Client: My target is a toll/interleukin-1 receptor-like protein from Myrtoideae: MASSLKPEKIYDIFLSFKGVELRHNFVSHLYQALIQNGIHTFRDSEELKKGDQISPMLMEAIEESHIAIIVFSEDYASSEWCLEEVAKIMECKEQRNLTVLPVFYEVEPREVRKGRMSYQRALDKHKSKFGEDSEKVKRWEKALSNAGYLYG

The starting design is a 90-residue minibinder: DDDEELLEFQINFILTSIAFLAASFNSSKSSDSSYKFRFAFISDGDRFDDIPIKEIASMSKDELKKLLKKEFDEIIEILRKFLENKKKNQ

Here is the predicted structure of the unmutated complex.
């Protein structure tokens, strides 16, 4: 009813990615272009990824973003942190009007949405660790599938 | 609604092109066939006939850098428009 009372989001863009190499090439160039043009962008840092649990600050940043850009790479699904991010991002797409833009960096969309190649290996390792019927891994698989189909 | 979906598609297309160009900039040209296959996989689902794969494969690093800069400038302009529309509709 009173849509004018909705809180304004903090960030224009949240960047989700894995790996130091992406931080120094594609993601670095994208980030610099965004901030130099006044687009308020949250870029994940290694300090926020310390420990086994994704930080509340990271979850809040996702919730308070207009757009999430997910850079899917060969190593993305090997990180439990990244898998928690994509799961949260896809939940916010449904619940908080978050626009989600997947980027497939040197991977096929089918590898992401159908769990093939490096994604199969990563998910199999997580299933070995958490169990074949783990609700945590099922949640991650659903998020990857849904995100991988966004591109079409 | 339809305009927003079109902008999302345009943004995805340009981001995919930028990722392809960035990968090209950082890799050896001696891997032309592998390079073409990677790009085709990135574009899974829809064929983008406008993507100049053959021209990109023949470009020098300087040409790729200029094209990459042009693509970044274009994506920034489109993202600004998308963000303005999204904020107005909140």
């Amino acid at each position: 009813m009173a849509s004018s009372l909705k809180p304004e989001k903090i960030y224009d863009i949240f960047l989700s990615f894995k790996g130091v190499e992406l931080r120094h090439n594609f993601v670095s160039h994208l980030y610099q272009a965004l901030i130099q043009n006044g687009i308020h962008t949250f870029r994940d840092s290694e300090e926020l990824k310390k420990g086994d649990q994704i930080s509340p600050m990271l979850m809040e940043a996702i919730e308070e973003s207009h757009i999430a850009i997910i850079v899917f790479s060969e190593d993305y699904a090997s990180s439990e942190w990244c898998l928690e991010e994509v799961a949260k991002i896809m939940e916010c797409k449904e619940q908080r009007n978050l626009t989600v833009l997947p980027v497939f960096y040197e991977v096929e969309p089918r590898e992401v949405r159908k769990g093939r190649m490096s994604y199969q290996r990563a998910l199999d390792k997580h299933k070995s660790k958490f169990g074949e019927d783990s609700e945590k891994v099922k949640r991650w698989e659903k998020a990857l599938s849904n995100a991988g189909y966004l591109y079409g | 609604d339809d305009d927003e979906e079109l902008l999302e598609f345009q943004i995805n297309f340009i981001l995919t092109s930028i990722a392809f160009l960035a990968a090209s900039f950082n890799s050896s040209k001696s891997s032309d066939s592998s390079y073409k296959f990677r790009f085709a996989f990135i574009s899974d689902g829809d064929r983008f006939d406008d993507i100049p794969i053959k021209e990109i494969a023949s470009m020098s690093k300087d040409e790729l850098k200029k094209l990459l800069k042009k693509e970044f400038d274009e994506i920034i302009e489109i993202l600004r428009k998308f963000l303005e529309n999204k904020k107005k509709n909140q």

Where do they meet?

Consultant: Binder helices 1 and 4 cover a largely hydrophobic site, formed by target helix residues such as Phe26, Leu30 and Ala33 and strand residues such as Ile67, Ile69, Leu101 and Val103. Polar Asp12, Asn37, His66 and Thr99 border it. Every structure and outcome here is predicted, and none is measured.

Client: What happens with the binder swaps D1S, A22V and F82Y?

Consultant: This variant is predicted to bind better and becomes the current lead. In helix 1, Val22 keeps alanine's contact with target Phe26 and also reaches Asn25. In helix 4, Tyr82 preserves the ring's packing against target Ile67 and Thr99 while adding a hydrogen bond to Thr99. Position 1 stays clear of the target. Both helical swaps plausibly contribute, but neither is isolated.

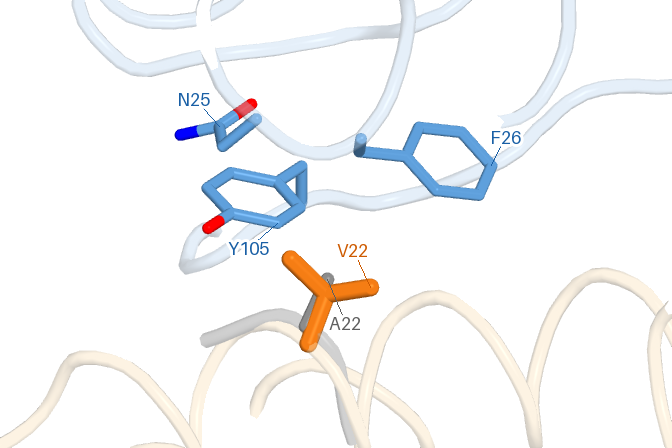
A22V, with the old side chain gray, the new one orange, and target Asn25, Phe26 and Tyr105 blue. Here and below, any dashes link polar atoms that lie close in one sampled model; only those that persist from model to model count as bonds in the text.

Client: How about K36S, L83W and K87E?

Consultant: A large predicted loss, with no reliable binding arrangement. In the lead, Leu83 fits against target Asp12, His66 and Ile67, and Lys87 forms a salt bridge with that aspartate. Tryptophan may be too bulky, and glutamate would face a like charge. Lys36 has no lasting contact to lose.

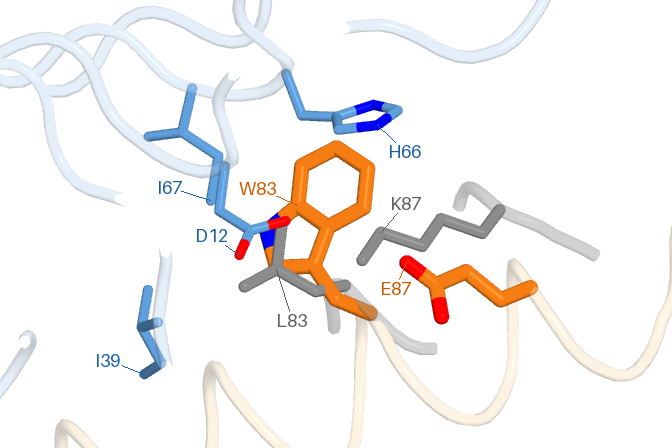
L83W and K87E overlaid on the earlier pose, with target Asp12, His66 and Ile67.

Client: And I75L with R80K?

Consultant: The pair is expected to help, and both swaps carry forward. Leu75 just grazes target Leu30, while Lys80 rests against target Asn37 without arginine's hydrogen bond. Binder Ala23 picks up target Glu106, and binder Leu79 picks up target Ile39. Better overall seating may outweigh the lost bond.

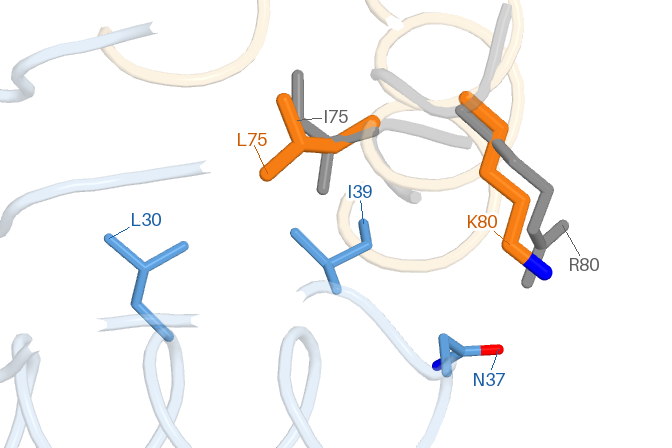
R80K and I75L beside target Leu30, Asn37 and Ile39.

Client: What do L79V, Y82K and Q90L do?

Consultant: They are predicted to be severely damaging, and the model cannot place the binder with confidence. Valine may be too short to replace Leu79 against target Ile13 and Ile39. Lysine gives up Tyr82's ring and brings a charge near hydrophobic target Ile67. Gln90 only skims the target in this lead.

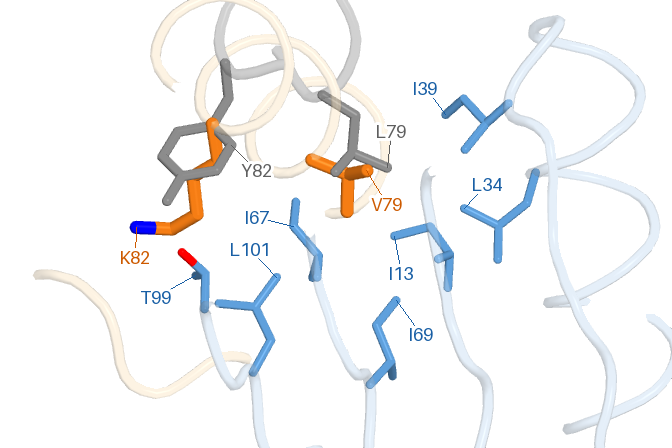
L79V and Y82K among target Ile13, Ile39, Ile67 and Thr99.

Client: What about L15Q and A23G?

Consultant: This is expected to be a much weaker binder. Leu15, in helix 1, nestles among target Leu30, Ile69, Leu101 and Val103. Glutamine keeps only Ile69 and Val103, and its polar amide is probably costly in such oily surroundings. Gly23 loses most of alanine's contact with target Tyr105 and Glu106, and may loosen the helix.

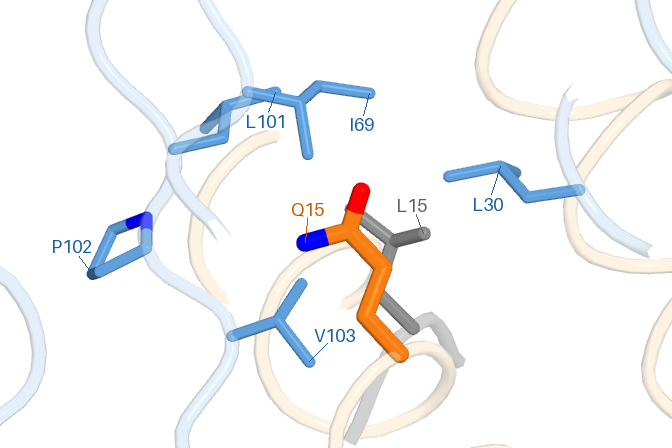
L15Q amid target Leu30, Ile69, Leu101 and Val103.

Client: Suppose the swaps are A19V, F39M, F72W and I76Y?

Consultant: Binding is predicted to be far worse, with no dependable docking. In the lead, Ala19 meets target Phe26, Phe72 lies on target His29, Leu30 and Ala33, and Ile76 sits against target Ala33, Leu34 and Asn37. All three grow, so crowding is a reasonable guess. Binder Phe39 is peripheral.

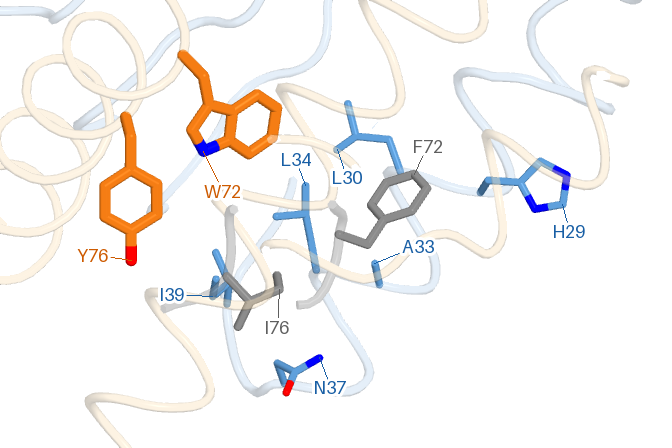
I76Y and F72W overlaid on the earlier pose, with target His29, Leu30, Ala33, Leu34 and Asn37.

Client: How do Y35T, D44Q and L79I fare?

Consultant: They are predicted to be tolerated, with no real change, so the lead stays. Ile79 retains leucine's contacts with target Ile13 and Ile39. Thr35, in helix 2, loses tyrosine's packing and backbone hydrogen bond with target Glu106, while loop residue Gln44 reaches target Tyr151. These changes may cancel, or simply matter little.

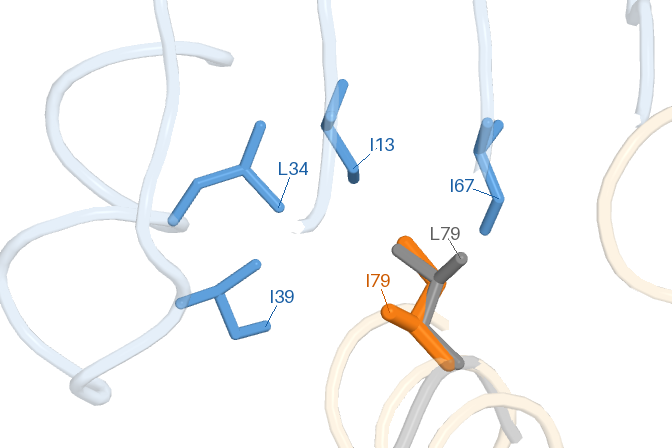
L79I near target Ile13, Leu34, Ile39 and Ile67.

Client: What comes of E8A, F9R, F48V and K54E?

Consultant: A predicted gain, making this the current lead. Glu8 lies against target Thr99, whereas Ala8 only brushes Thr99 and Leu101. The other positions have no persistent target contact before or after. The contacts don't explain the improvement, though removing a charge beside the hydrophobic patch could help.

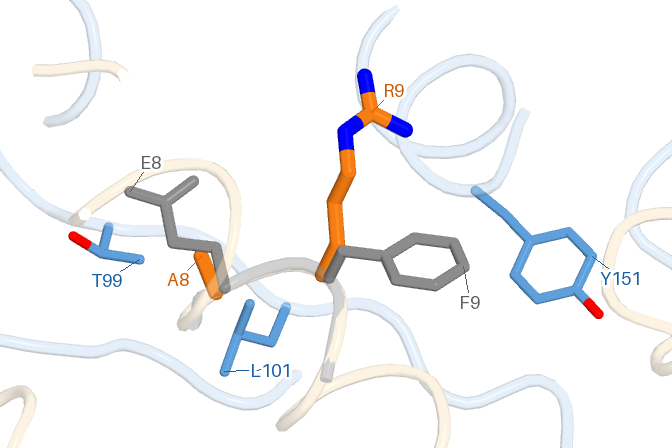
E8A and F9R with target Thr99, Leu101 and Tyr151.

Client: And L15Y, I76H, K80Y and Q90F together?

Consultant: They are expected to hurt badly, leaving the binder's placement uncertain. Rings with polar groups replace Leu15 and Ile76, possibly straining both hydrophobic contacts. Tyr80 adds bulk where lysine meets target Asn37, and phenylalanine cannot make the hydrogen bond that Gln90 now forms with target His66.

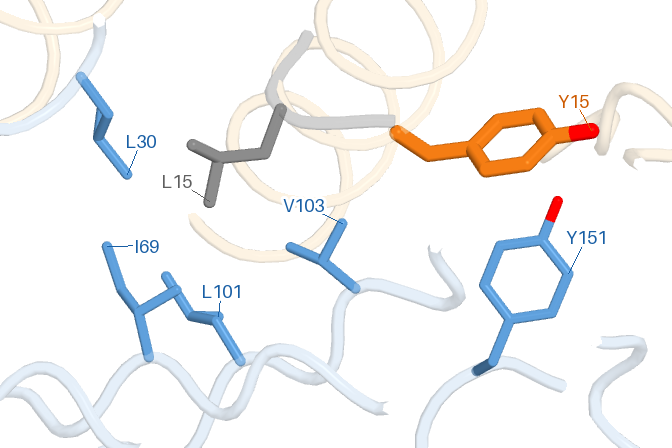
L15Y overlaid on the earlier pose, with target Leu30, Ile69, Leu101 and Val103.

Client: What about L15F with F37L?

Consultant: That variant is predicted to bind worse. Phe15 keeps target Leu30 and Val103 but trades Ile69 and Leu101 for Phe26. Leu37 loses a faint contact with target Glu106. Binder Glu4 and Leu7 gain contacts, yet binder Ala19 leaves target Phe26 and binder Leu79 leaves target Ile13 and Ile39. The larger ring may be shifting both helices.

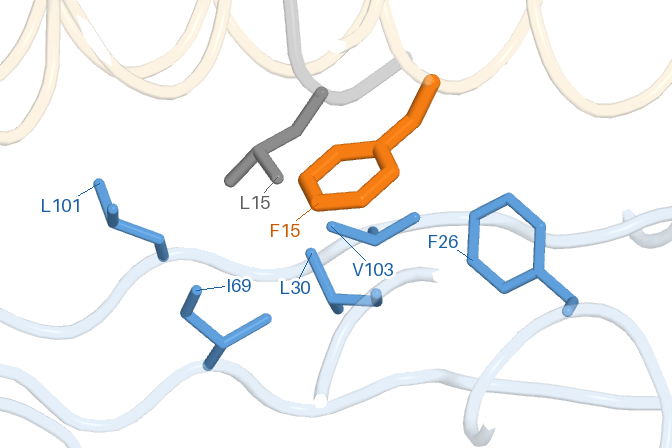
L15F among target Phe26, Leu30, Ile69, Leu101 and Val103.

Client: How does the design respond to I18K, F41L, I76K and L79V?

Consultant: It is expected to be a far weaker binder, and no trustworthy complex emerges. Lysines replace Ile18, which lies on target Phe26, and Ile76, which covers target Ala33 and Leu34. Burying charges there is probably expensive, and Val79 again shortens a contacting side chain. Phe41 has no consistent target contact in the lead.

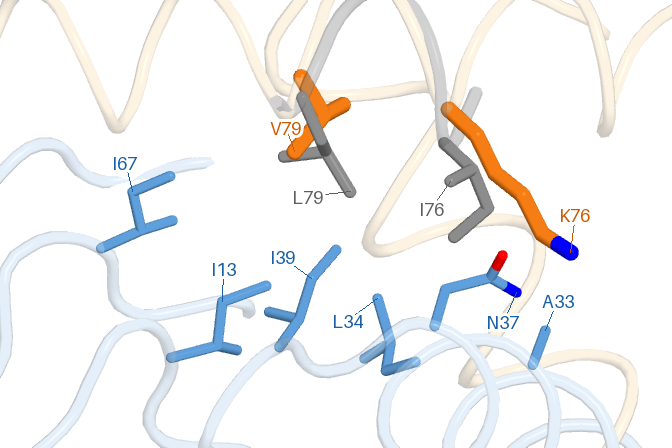
I76K and L79V overlaid on the earlier pose, with target Ile13, Ala33, Leu34 and Ile39.

Client: What of F39K, A40W, I76Q and Y82S?

Consultant: The set is predicted to be damaging, and the binder docks differently. Gln76 abandons isoleucine's site for target Phe104 and Tyr151, hydrogen bonding to the Phe104 backbone. Ser82 loses tyrosine's hold on target Ile67 and Thr99. Trp40 meets target Asn37, while Lys39 stays unengaged. Losing hydrophobic anchors in helix 4 may be what lets the binder move.

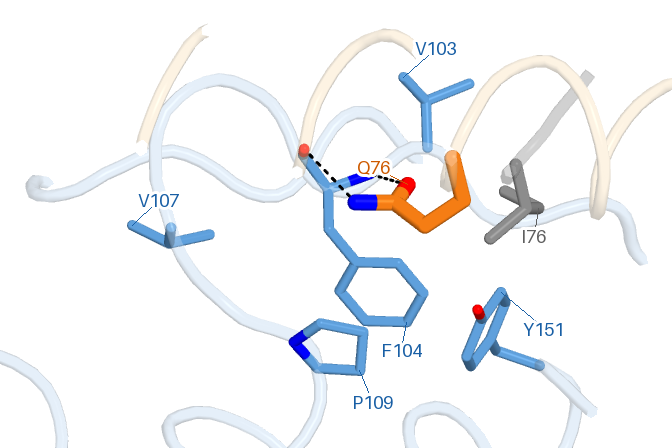
I76Q with the old binder overlaid on the new pose, near target Val103, Phe104 and Tyr151.

Client: And K36R with F37D?

Consultant: Predicted binding is essentially unchanged, and neither swap is kept. Position 36 stays off the target, and position 37 exchanges a glancing contact with target Glu106 for one with Glu108. This part of helix 2 appears to contribute little.

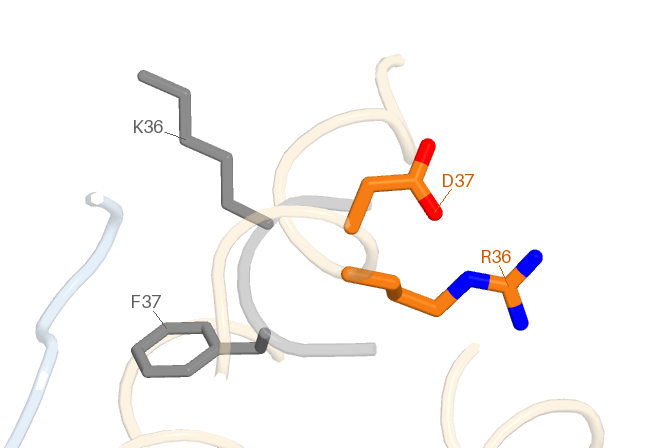
F37D and K36R with the old binder overlaid on the new pose, and no target residue near enough to draw.

Client: What is the effect of L15M, F41A, D44S and K80M?

Consultant: They are expected to hurt. Met15 keeps target Ile69, Leu101 and Val103 but misses Leu30, perhaps filling the pocket less well than branched leucine. Met80 moves from target Asn37 to Ile39. Ala41 only grazes target Glu108, and position 44 remains uninvolved. No single swap can be blamed.

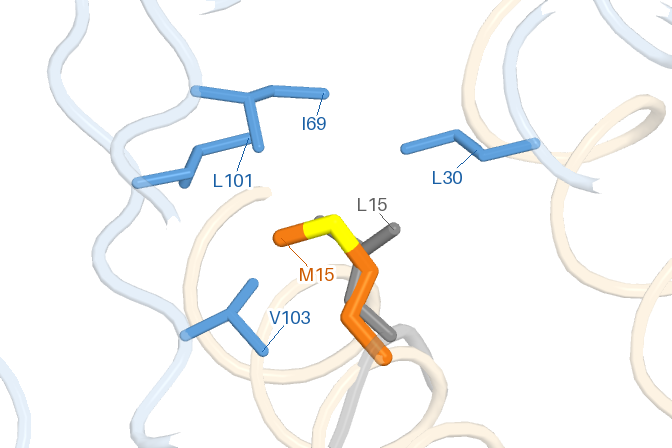
L15M with target Leu30, Ile69, Leu101 and Val103.

Client: How about I76L, L79T, L83V and K86E?

Consultant: The predicted loss is large, with no convincing placement on the target. The first three reshape or shrink helix 4's hydrophobic face. Lys86 hydrogen bonds to target Thr99 and the backbones of His66 and Asn97, and glutamate cannot donate such bonds. Any of these changes could contribute.

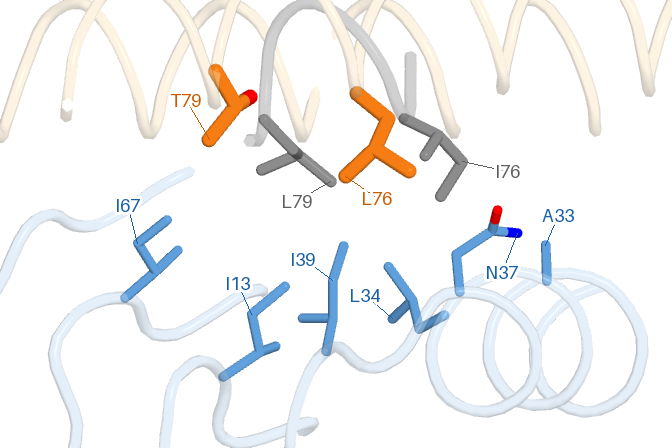
I76L and L79T overlaid on the earlier pose, with target Ile13, Ala33, Leu34 and Ile39.

Client: Which design comes out best overall?

Consultant: The one carrying D1S, E8A, F9R, A22V, F48V, K54E, I75L, R80K and F82Y. It is predicted to bind much better than the start, and its interface is modelled with confidence.

Its sequence is: SDDEELLARQINFILTSIAFLVASFNSSKSSDSSYKFRFAFISDGDRVDDIPIEEIASMSKDELKKLLKKEFDELIEILKKYLENKKKNQ

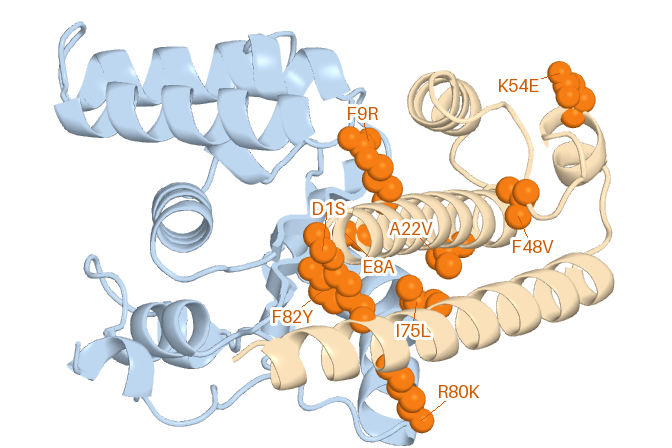
The final complex, with the target pale blue, the binder pale orange, and side chains that differ from the start as orange spheres.

Client: So what does this target want from a binder?

Consultant: The predictions favor closely fitted hydrophobic side chains on two helices. On helix 1, that means Leu15 in the pocket of target Leu30, Ile69, Leu101 and Val103, with Ile18, small Ala19 and Val22 around target Phe26. On helix 4, they favor Phe72 and Ile76 over the target helix bearing Ala33, leucine or isoleucine at 79 against target Ile13 and Ile39, and Leu83 against target Ile67.

At the rim, they favor polar partners: binder Tyr82 and Lys86 for target Thr99, and binder Lys87 for target Asp12. Binder positions 35 to 37 appear permissive.

The things to avoid are polar, charged or bulkier residues at binder positions 15 and 76, shorter ones at 79, loss of the ring at 82, and acids at 86 or 87. Because the swaps come in groups, each of these preferences is an inference.